# Substitutions in a minibinder against ribosomal protein uL10

The target is bacterial large ribosomal subunit protein uL10.

Target sequence: MPLTKEQKKKILENLKEKLDKQKALIFVDFTGLKVKDLSSLRKELKKAFGELKVAKKTLLSLSLKEKGLKIEKEKLKGEIAMIFGYQDVISPSKMVYQFSKTNPNIKILGGFLENQFKEAEDIIMLAQLPSREVLISRLVGNIASPISGFINALQYNLKGLMYLLTKIKT

Starting binder sequence: SLRRLVVDRLVEIVGYSDEPDERADEVMPPLARRYARERGFSPEEERQVERDAEDITDEVFRELYRD

Structure prediction before any mutation:
């Protein structure tokens, strides 16, 4: 079913607005997922201050290009949904990962975390972390001297944080 | 037919809704129930029509977003 030029333009403008506000952007392939289950995922994401948007790959790609977010076309295979996280990068990643464990038809394809491209494996690793609040609480509760480096990684270097956490075997 | 009714509504939803999956999930059960009631179906037949509408919705939604 073809969309009109007016409908495509409205979808594109809506996508660009959300891309300006997001802190986390996750692509999922929902091929084979029931509409009821996709709707359920959307409702769960709203609880984590996230949003789900479905659109054809061409509109998704165009919106990303116009915002300077480069992704290889080959990574966007299947029926694509874009998940926006507006408050943090961990909560939406956790929500999607947990949903994928009970819904095998949804697959994490990759994303942009703080506008840096991340592979699906990186997003899954991040999803397995305790919440930021729990991590900070554990660090404060431990009274350990080296905590400042870990807190700094949480605040300033997402890539470094993910690497550190692989070394403590999460 | 049920299929035509579901397809026509779903095309409209996808064209005008920001959240077409949620809108479809909201709209299709009462649409299916109305279809069944207009034809005098039993409550069990009505539930079957709802299941059929759900299956058609899933099929058509996938087709609309496949490319």
């Amino acid at each position: 079913m073809p969309l009109t030029k007016e409908q495509k333009k409205k979808i594109l403008e809506n996508l660009k607005e959300k891309l300006d506000k997001q802190k986390a952007l996750i692509f999922v392939d929902f091929t084979g997922l029931k509409v009821k289950d996709l709707s359920s995922l959307r409702k769960e994401l709203k609880k984590a201050f996230g949003e789900l948007k479905v659109a054809k790959k061409t509109l998704l790609s165009l919106s990303l290009k116009e915002k300077g977010l480069k992704i290889e076309k080959e990574k966007l295979k299947g029926e694509i949904a874009m998940i926006f996280g507006y408050q943090d990068v961990i909560s939406p990643s956790k929500m999607v990962y947990q949903f994928s464990k009970t819904n095998p038809n949804i697959k994490i394809l990759g994303g942009f975390l703080e506008n840096q491209f991340k592979e699906a494996e990186d997003i899954i690793m991040l999803a397995q972390l305790p919440s930021r609040e729990v991590l900070i609480s554990r660090l404060v509760g431990n009274i350990a001297s080296p905590i400042s480096g870990f807190i700094n990684a949480l605040q300033y270097n997402l890539k470094g944080l993910m690497y550190l956490l692989t070394k403590i075997k999460t | 037919s049920l299929r035509r009714l579901v397809v026509d509504r779903l095309v409209e939803i996808v064209g005008y809704s920001d959240e077409p999956d949620e809108r479809a999930d909201e709209v299709m059960p009462p649409l299916a129930r109305r279809y069944a009631r207009e034809r005098g179906f039993s409550p069990e037949e009505e539930r079957q029509v709802e299941r059929d509408a759900e299956d058609i919705t899933d099929e058509v939604f996938r087709e609309l977003y496949r490319d």

All structures and binding outcomes here are computed predictions, and none has been measured.

## Candidate 1: D58S

Problem. In helix 3, binder D58 packs against target K34 and hydrogen-bonds to the backbone of target V35. True or false: relative to the starting sequence, D58S would favor binding.

Solution. False; predicted binding is about the same. Serine keeps both interactions, suggesting that the negative charge is dispensable. The starting design remains the parent sequence, the best so far, on which each candidate is built.

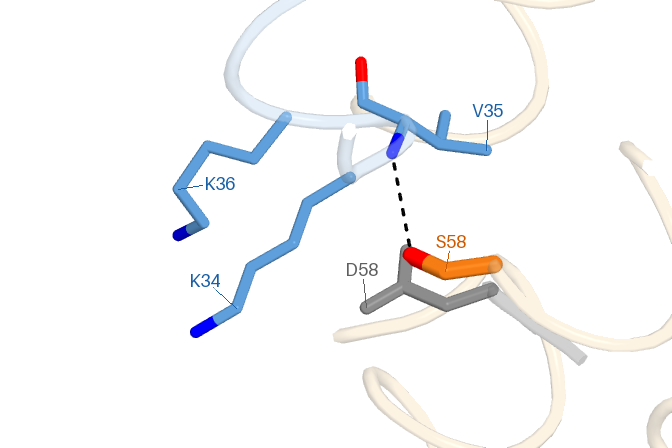
D58S beside target K34, V35 and K36, with the old side chain gray, the new one orange and target residues blue. The close-ups each come from a single predicted structure, whose polar contacts are dashed; some don't hold up in repeat predictions, and the text doesn't count them.

## Candidate 2: D21P

Problem. Binder D21, in helix 2, lies against target L38, hydrogen-bonds to the target's S39 backbone and forms a salt bridge with its R42. Say whether D21P hurts or helps binding.

Solution. It hurts predicted binding badly, and no reliable complex emerges. Proline can supply neither polar interaction, which probably explains the loss.

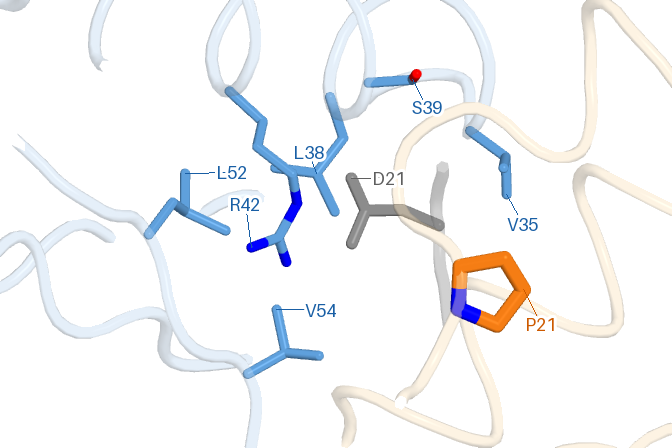
D21P laid onto the parent's pose, with target L38, S39 and R42.

## Candidate 3: D18Y

Problem. Binder D18, in the loop after helix 1, makes a backbone hydrogen bond to target K53. Would D18Y be considered an affinity-maturing change?

Solution. No, it sharply erodes predicted affinity, leaving the binder's placement uncertain. Tyrosine could in principle make the same backbone bond, so its bulk or the lost charge near the lysine may be responsible.

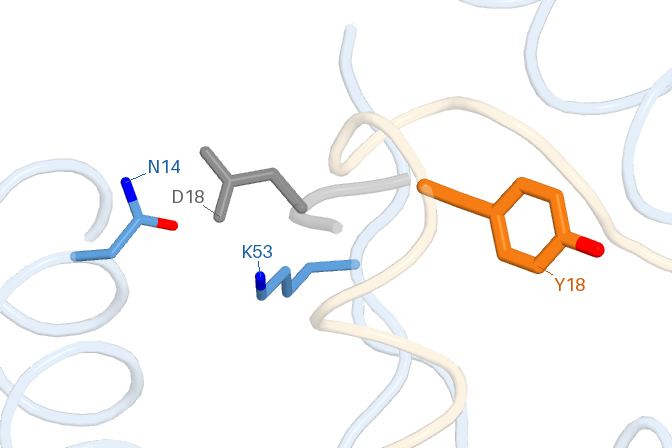
D18Y superimposed on the parent's pose, with target N14 and K53.

## Candidate 4: E54K

Problem. Binder E54, in helix 3, only grazes target K36. Could E54K give the binder a tighter hold?

Solution. No, the predicted hold is far looser, with no dependable binding arrangement. The substitution brings a positive charge toward target K34 and K36, so repulsion is a likely cause.

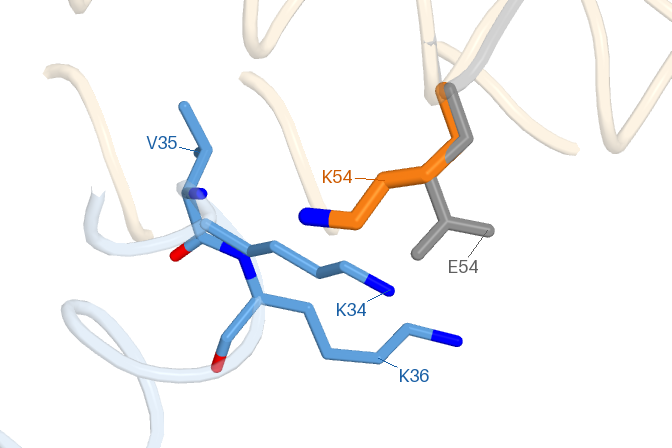
E54K placed in the parent's pose, with target K34, V35 and K36.

## Candidate 5: A24M

Problem. Binder A24, in helix 2, makes marginal contact with target V35. Does A24M undermine what the parent sequence already does well?

Solution. Yes, severely: the prediction no longer settles on a trustworthy complex. Methionine suits valine chemically, but there may be no room for it, since binder T57 and F61 already lie against target V35.

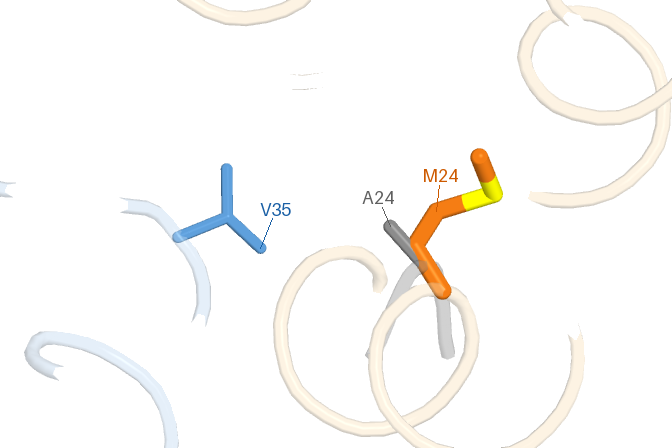
A24M next to target V35.

## Candidate 6: D58N

Problem. Binder D58 rests on target K34 and bonds to the backbone of target V35. True or false: relative to the parent sequence, D58N would favor binding.

Solution. False; binding is expected to be essentially unaffected. Asparagine preserves both contacts, as serine does, so a short polar side chain seems sufficient. The parent sequence still carries no substitutions.

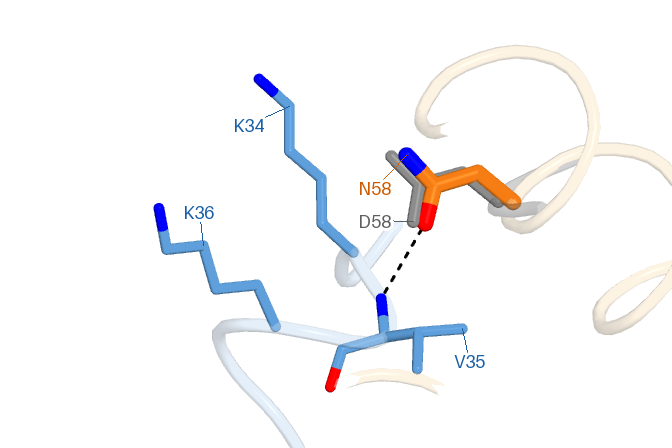
D58N with target K34, V35 and K36.

## Candidate 7: D21E

Problem. Binder D21 engages target L38, S39 and R42. Say whether D21E, which keeps the charge and adds a methylene group, hurts or helps binding.

Solution. It hurts greatly in the prediction, which yields no convincing pose. Charge alone appears insufficient, perhaps because the longer side chain cannot fit against target L38 while positioning its carboxylate for R42.

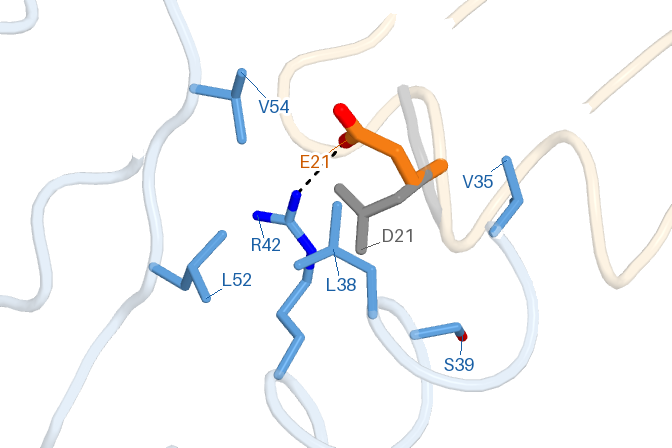
D21E with target L38, S39 and R42.

## Candidate 8: D21N

Problem. Binder D21 pairs its charge with target R42, alongside target L38 and S39. Would D21N, similar in shape but neutral, be an affinity-maturing change?

Solution. No, predicted affinity falls steeply and the docking becomes unreliable. Taken with proline and glutamate, this suggests that the site needs both the charge and the short reach of aspartate.

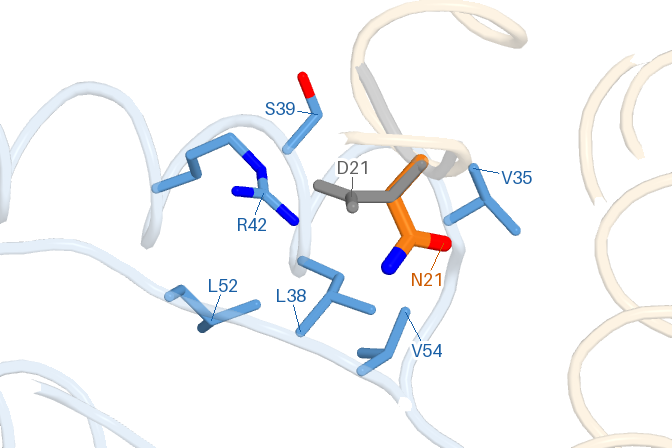
D21N overlaid on the parent's pose, with target L38, S39 and R42.

## Candidate 9: Y16T

Problem. Binder Y16, in helix 1, just brushes target Q7. Could Y16T give the binder a tighter hold?

Solution. No, the modelled hold stays similar, and the substitution is not kept. Threonine makes no consistent target contact. The binder loses its backbone bonds to target Q7 and K53 and its packing on V54, but gains a hydrogen bond to target S39 and packing on E79. These shifts may offset one another.

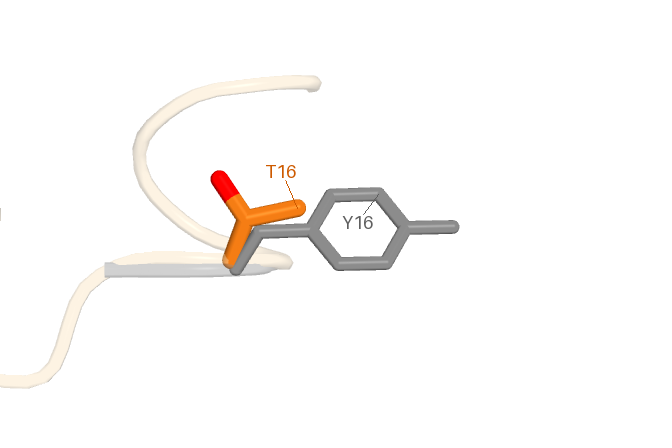
Y16T with the old binder laid onto the new pose and no target residue near enough to draw.

## Candidate 10: D58Q

Problem. Binder D58 meets target K34 and the backbone of target V35. Does D58Q undermine what the parent sequence does well?

Solution. Yes, predicted binding is much weaker, without a credible pose. Glutamine carries the same amide as the tolerated asparagine, so its extra length is the likely problem.

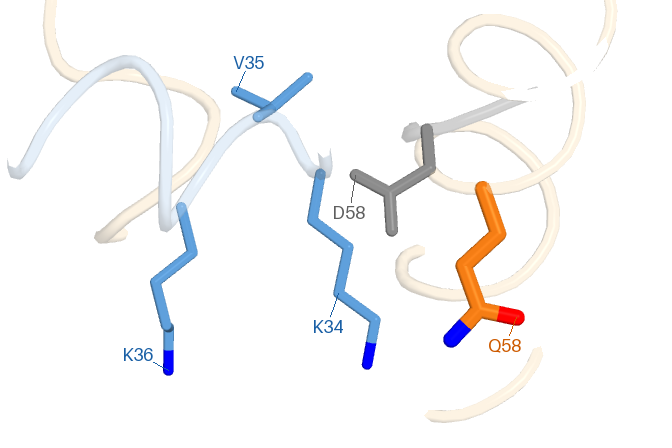
D58Q laid onto the parent's pose, with target K34, V35 and K36.

## Candidate 11: L64F

Problem. Binder L64, near the end of helix 3, packs against target M1. True or false: relative to the parent sequence, L64F would favor binding.

Solution. True; predicted binding improves. Phenylalanine lies against target L3 and K56 instead, and adds a backbone hydrogen bond to K56. Its broad ring probably suits the leucine and the hydrocarbon stem of the lysine. L64F enters the parent sequence.

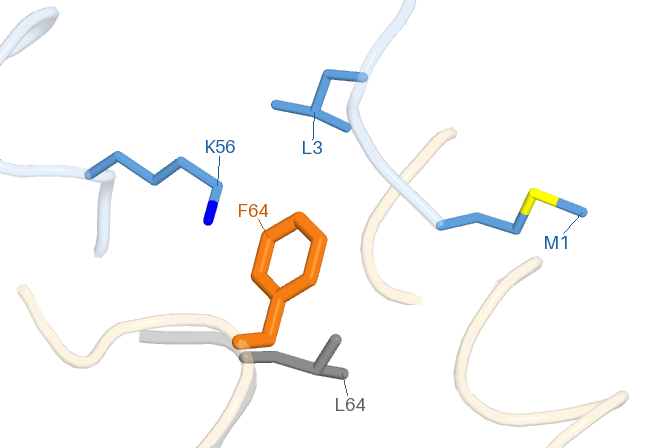
L64F with target M1, L3 and K56.

## Candidate 12: D58E

Problem. In the new parent sequence, binder D58 still contacts target K34 and the target's V35 backbone. Say whether D58E hurts or helps binding.

Solution. It hurts predicted binding substantially. Glutamate keeps these contacts and also packs on target V35, and a few contacts appear elsewhere, but binder F61 loses its packing on target F30 and L38. The longer side chain may push helix 3 out of place, consistent with the glutamine result.

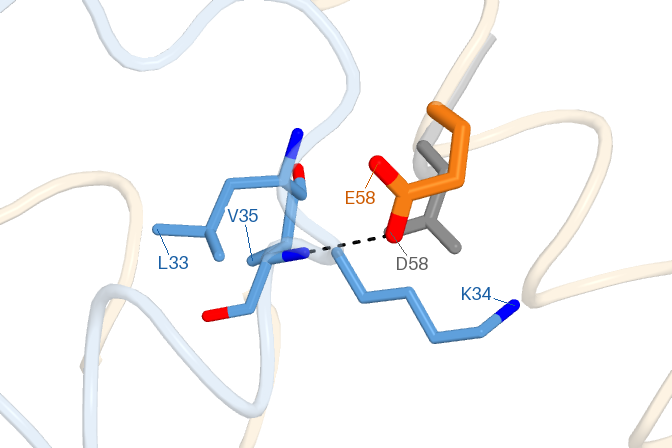
D58E with target L33, K34 and V35.

## Candidate 13: D58P

Problem. Binder D58 sits within helix 3, facing target K34 and hydrogen-bonding to the backbone of target V35. Would D58P count as affinity maturation?

Solution. No, it erodes computed affinity heavily, and no well-defined complex forms. Proline is compact, but it cannot make the side-chain hydrogen bond and probably distorts the helix.

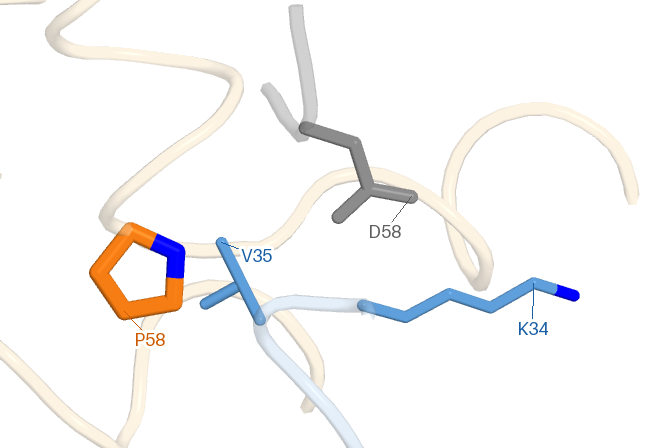
D58P set into the parent's pose, with target K34 and V35.

## Candidate 14: F64A

Problem. Binder F64 packs against target L3 and K56 and makes a backbone hydrogen bond to the latter. Could F64A give a tighter hold?

Solution. No, the predicted hold is looser. Alanine scarcely reaches target K56, and binder F61 comes away from target F30 and L38, although binder D21 regains a bond to the target's S39 backbone. A large side chain here seems to help seat the helix, and F64 stays.

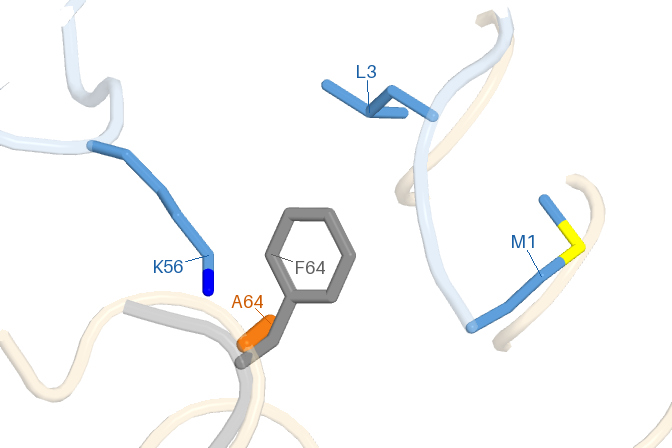
F64A with target M1, L3 and K56.

## Candidate 15: E22R

Problem. Binder E22, in helix 2, packs against target R42 and forms a salt bridge with target K46. Does E22R undermine what the parent sequence does well?

Solution. No, it builds on it, with better predicted binding. Arginine still lies against target R42 but puts a like charge near K46, so the local contacts do not explain the gain.

The benefit may be indirect. Binder D18 and R62 gain salt bridges to target K53 and E79, respectively, and binder F61 takes over from P20 in packing on target V54. E22R joins L64F in the parent sequence.

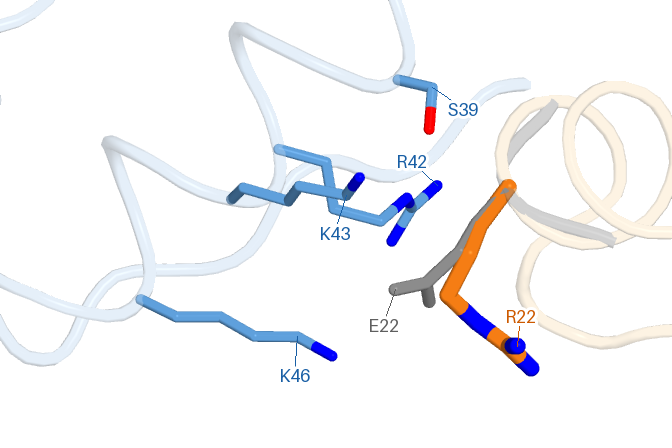
E22R with target S39, R42, K43 and K46.

## Candidate 16: F61S

Problem. Binder F61, in helix 3, packs against target F30, V35, L38 and V54. True or false: relative to the parent sequence, F61S would favor binding.

Solution. False; it is predicted to disfavor binding strongly, and the binder finds no secure position. Small, polar serine presumably leaves this hydrophobic patch unfilled.

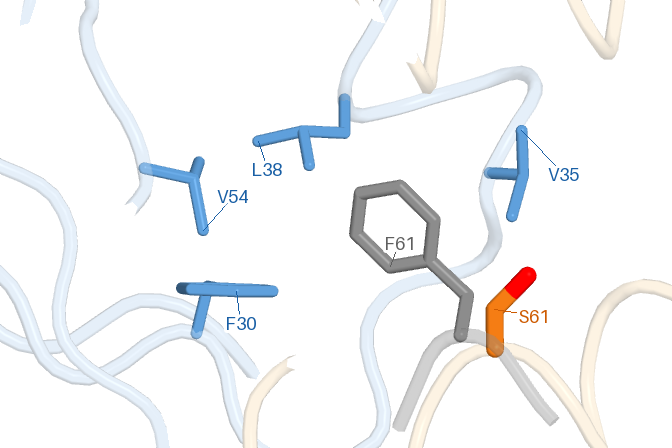
F61S with target F30, V35, L38 and V54.

## Candidate 17: R62H

Problem. Binder R62, in helix 3, lies against target E79 and forms a salt bridge with it. Say whether R62H hurts or helps binding.

Solution. It helps, according to the prediction. Histidine packs along target F30, T31, G32 and L33 as well as E79, and hydrogen-bonds to both E79 and the L33 backbone. The compact polar ring appears to fit this loop well enough to outweigh the lost salt bridge.

Binder E54 and Y65 also gain packing on target K36 and F30, respectively, while binder F61 leaves target V54. R62H is added to the parent sequence.

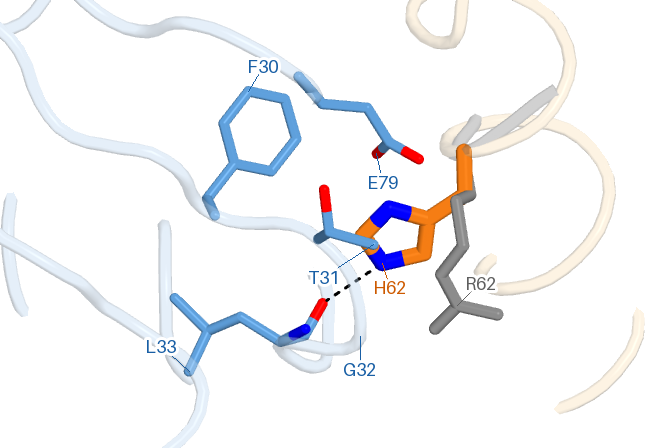
R62H with target F30, T31, G32, L33 and E79.

## Candidate 18: T57F

Problem. Binder T57, in helix 3, packs against target V35. Would T57F be considered an affinity-maturing change?

Solution. No, predicted affinity declines, and T57 stays. The ring still touches only target V35. Despite some new packing elsewhere, binder D25 loses contact with target K36 and S39, and binder D18 loses its backbone bond to target K53. The added bulk may shift the binder.

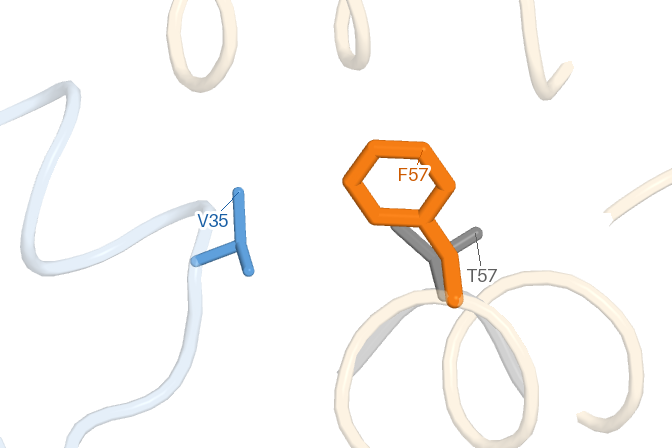
T57F against target V35.

## Candidate 19: R22A

Problem. Binder R22 now holds its positive charge close to target K46. Could R22A give the binder a tighter hold?

Solution. No, the expected hold stays similar, so R22 is retained. Alanine only skims target S39 and R42, with small packing changes elsewhere. Arginine therefore seems unnecessary, and the earlier gain may owe more to removing glutamate.

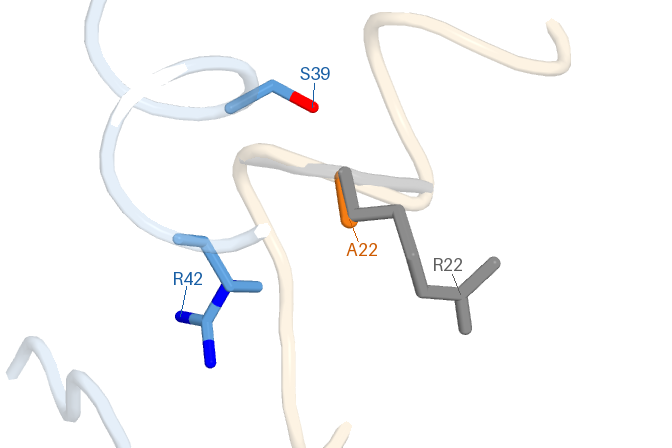
R22A with target S39 and R42.

## What the target wants from a binder

The best design carries E22R, R62H and L64F, and is predicted to bind far better than the starting design, with a confidently modelled interface.

Final binder sequence: SLRRLVVDRLVEIVGYSDEPDRRADEVMPPLARRYARERGFSPEEERQVERDAEDITDEVFHEFYRD

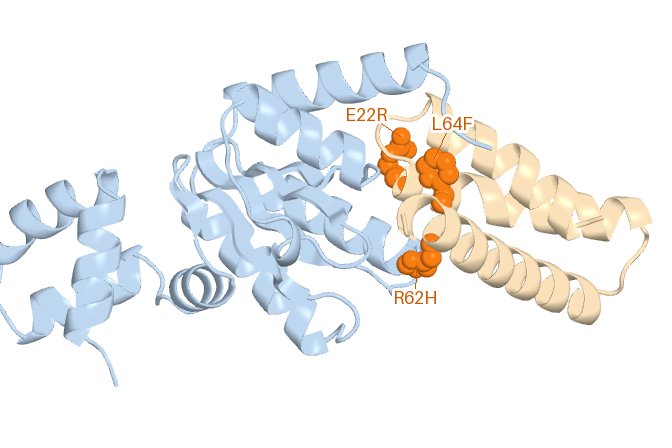
The final complex, with the target pale blue, the binder pale orange and the side chains that differ from the start as orange spheres.

The predictions favor an interface carried largely by binder helix 3. Position 61 needs a large hydrophobic side chain, here phenylalanine, against target F30, V35 and L38. Histidine at binder 62 fits the target loop from F30 to L33, and phenylalanine at binder 64 covers target L3 and K56. Binder 58 needs a short polar side chain that can bond to the target's V35 backbone, and aspartate, asparagine and serine all serve.

On the target's basic surface, the predictions favor keeping binder D21 opposite target R42, binder D18 beside target K53, and binder E54 near target K36. Acidity is not favored everywhere: at binder 22, arginine does better than glutamate, and alanine does about as well as arginine. Binder 16 also tolerates a smaller residue.

The binder changes to avoid are added bulk at 18, 24 or 57, longer side chains or proline at 21 and 58, loss of the charge at 21, a positive charge at 54, and small side chains at 61 or 64.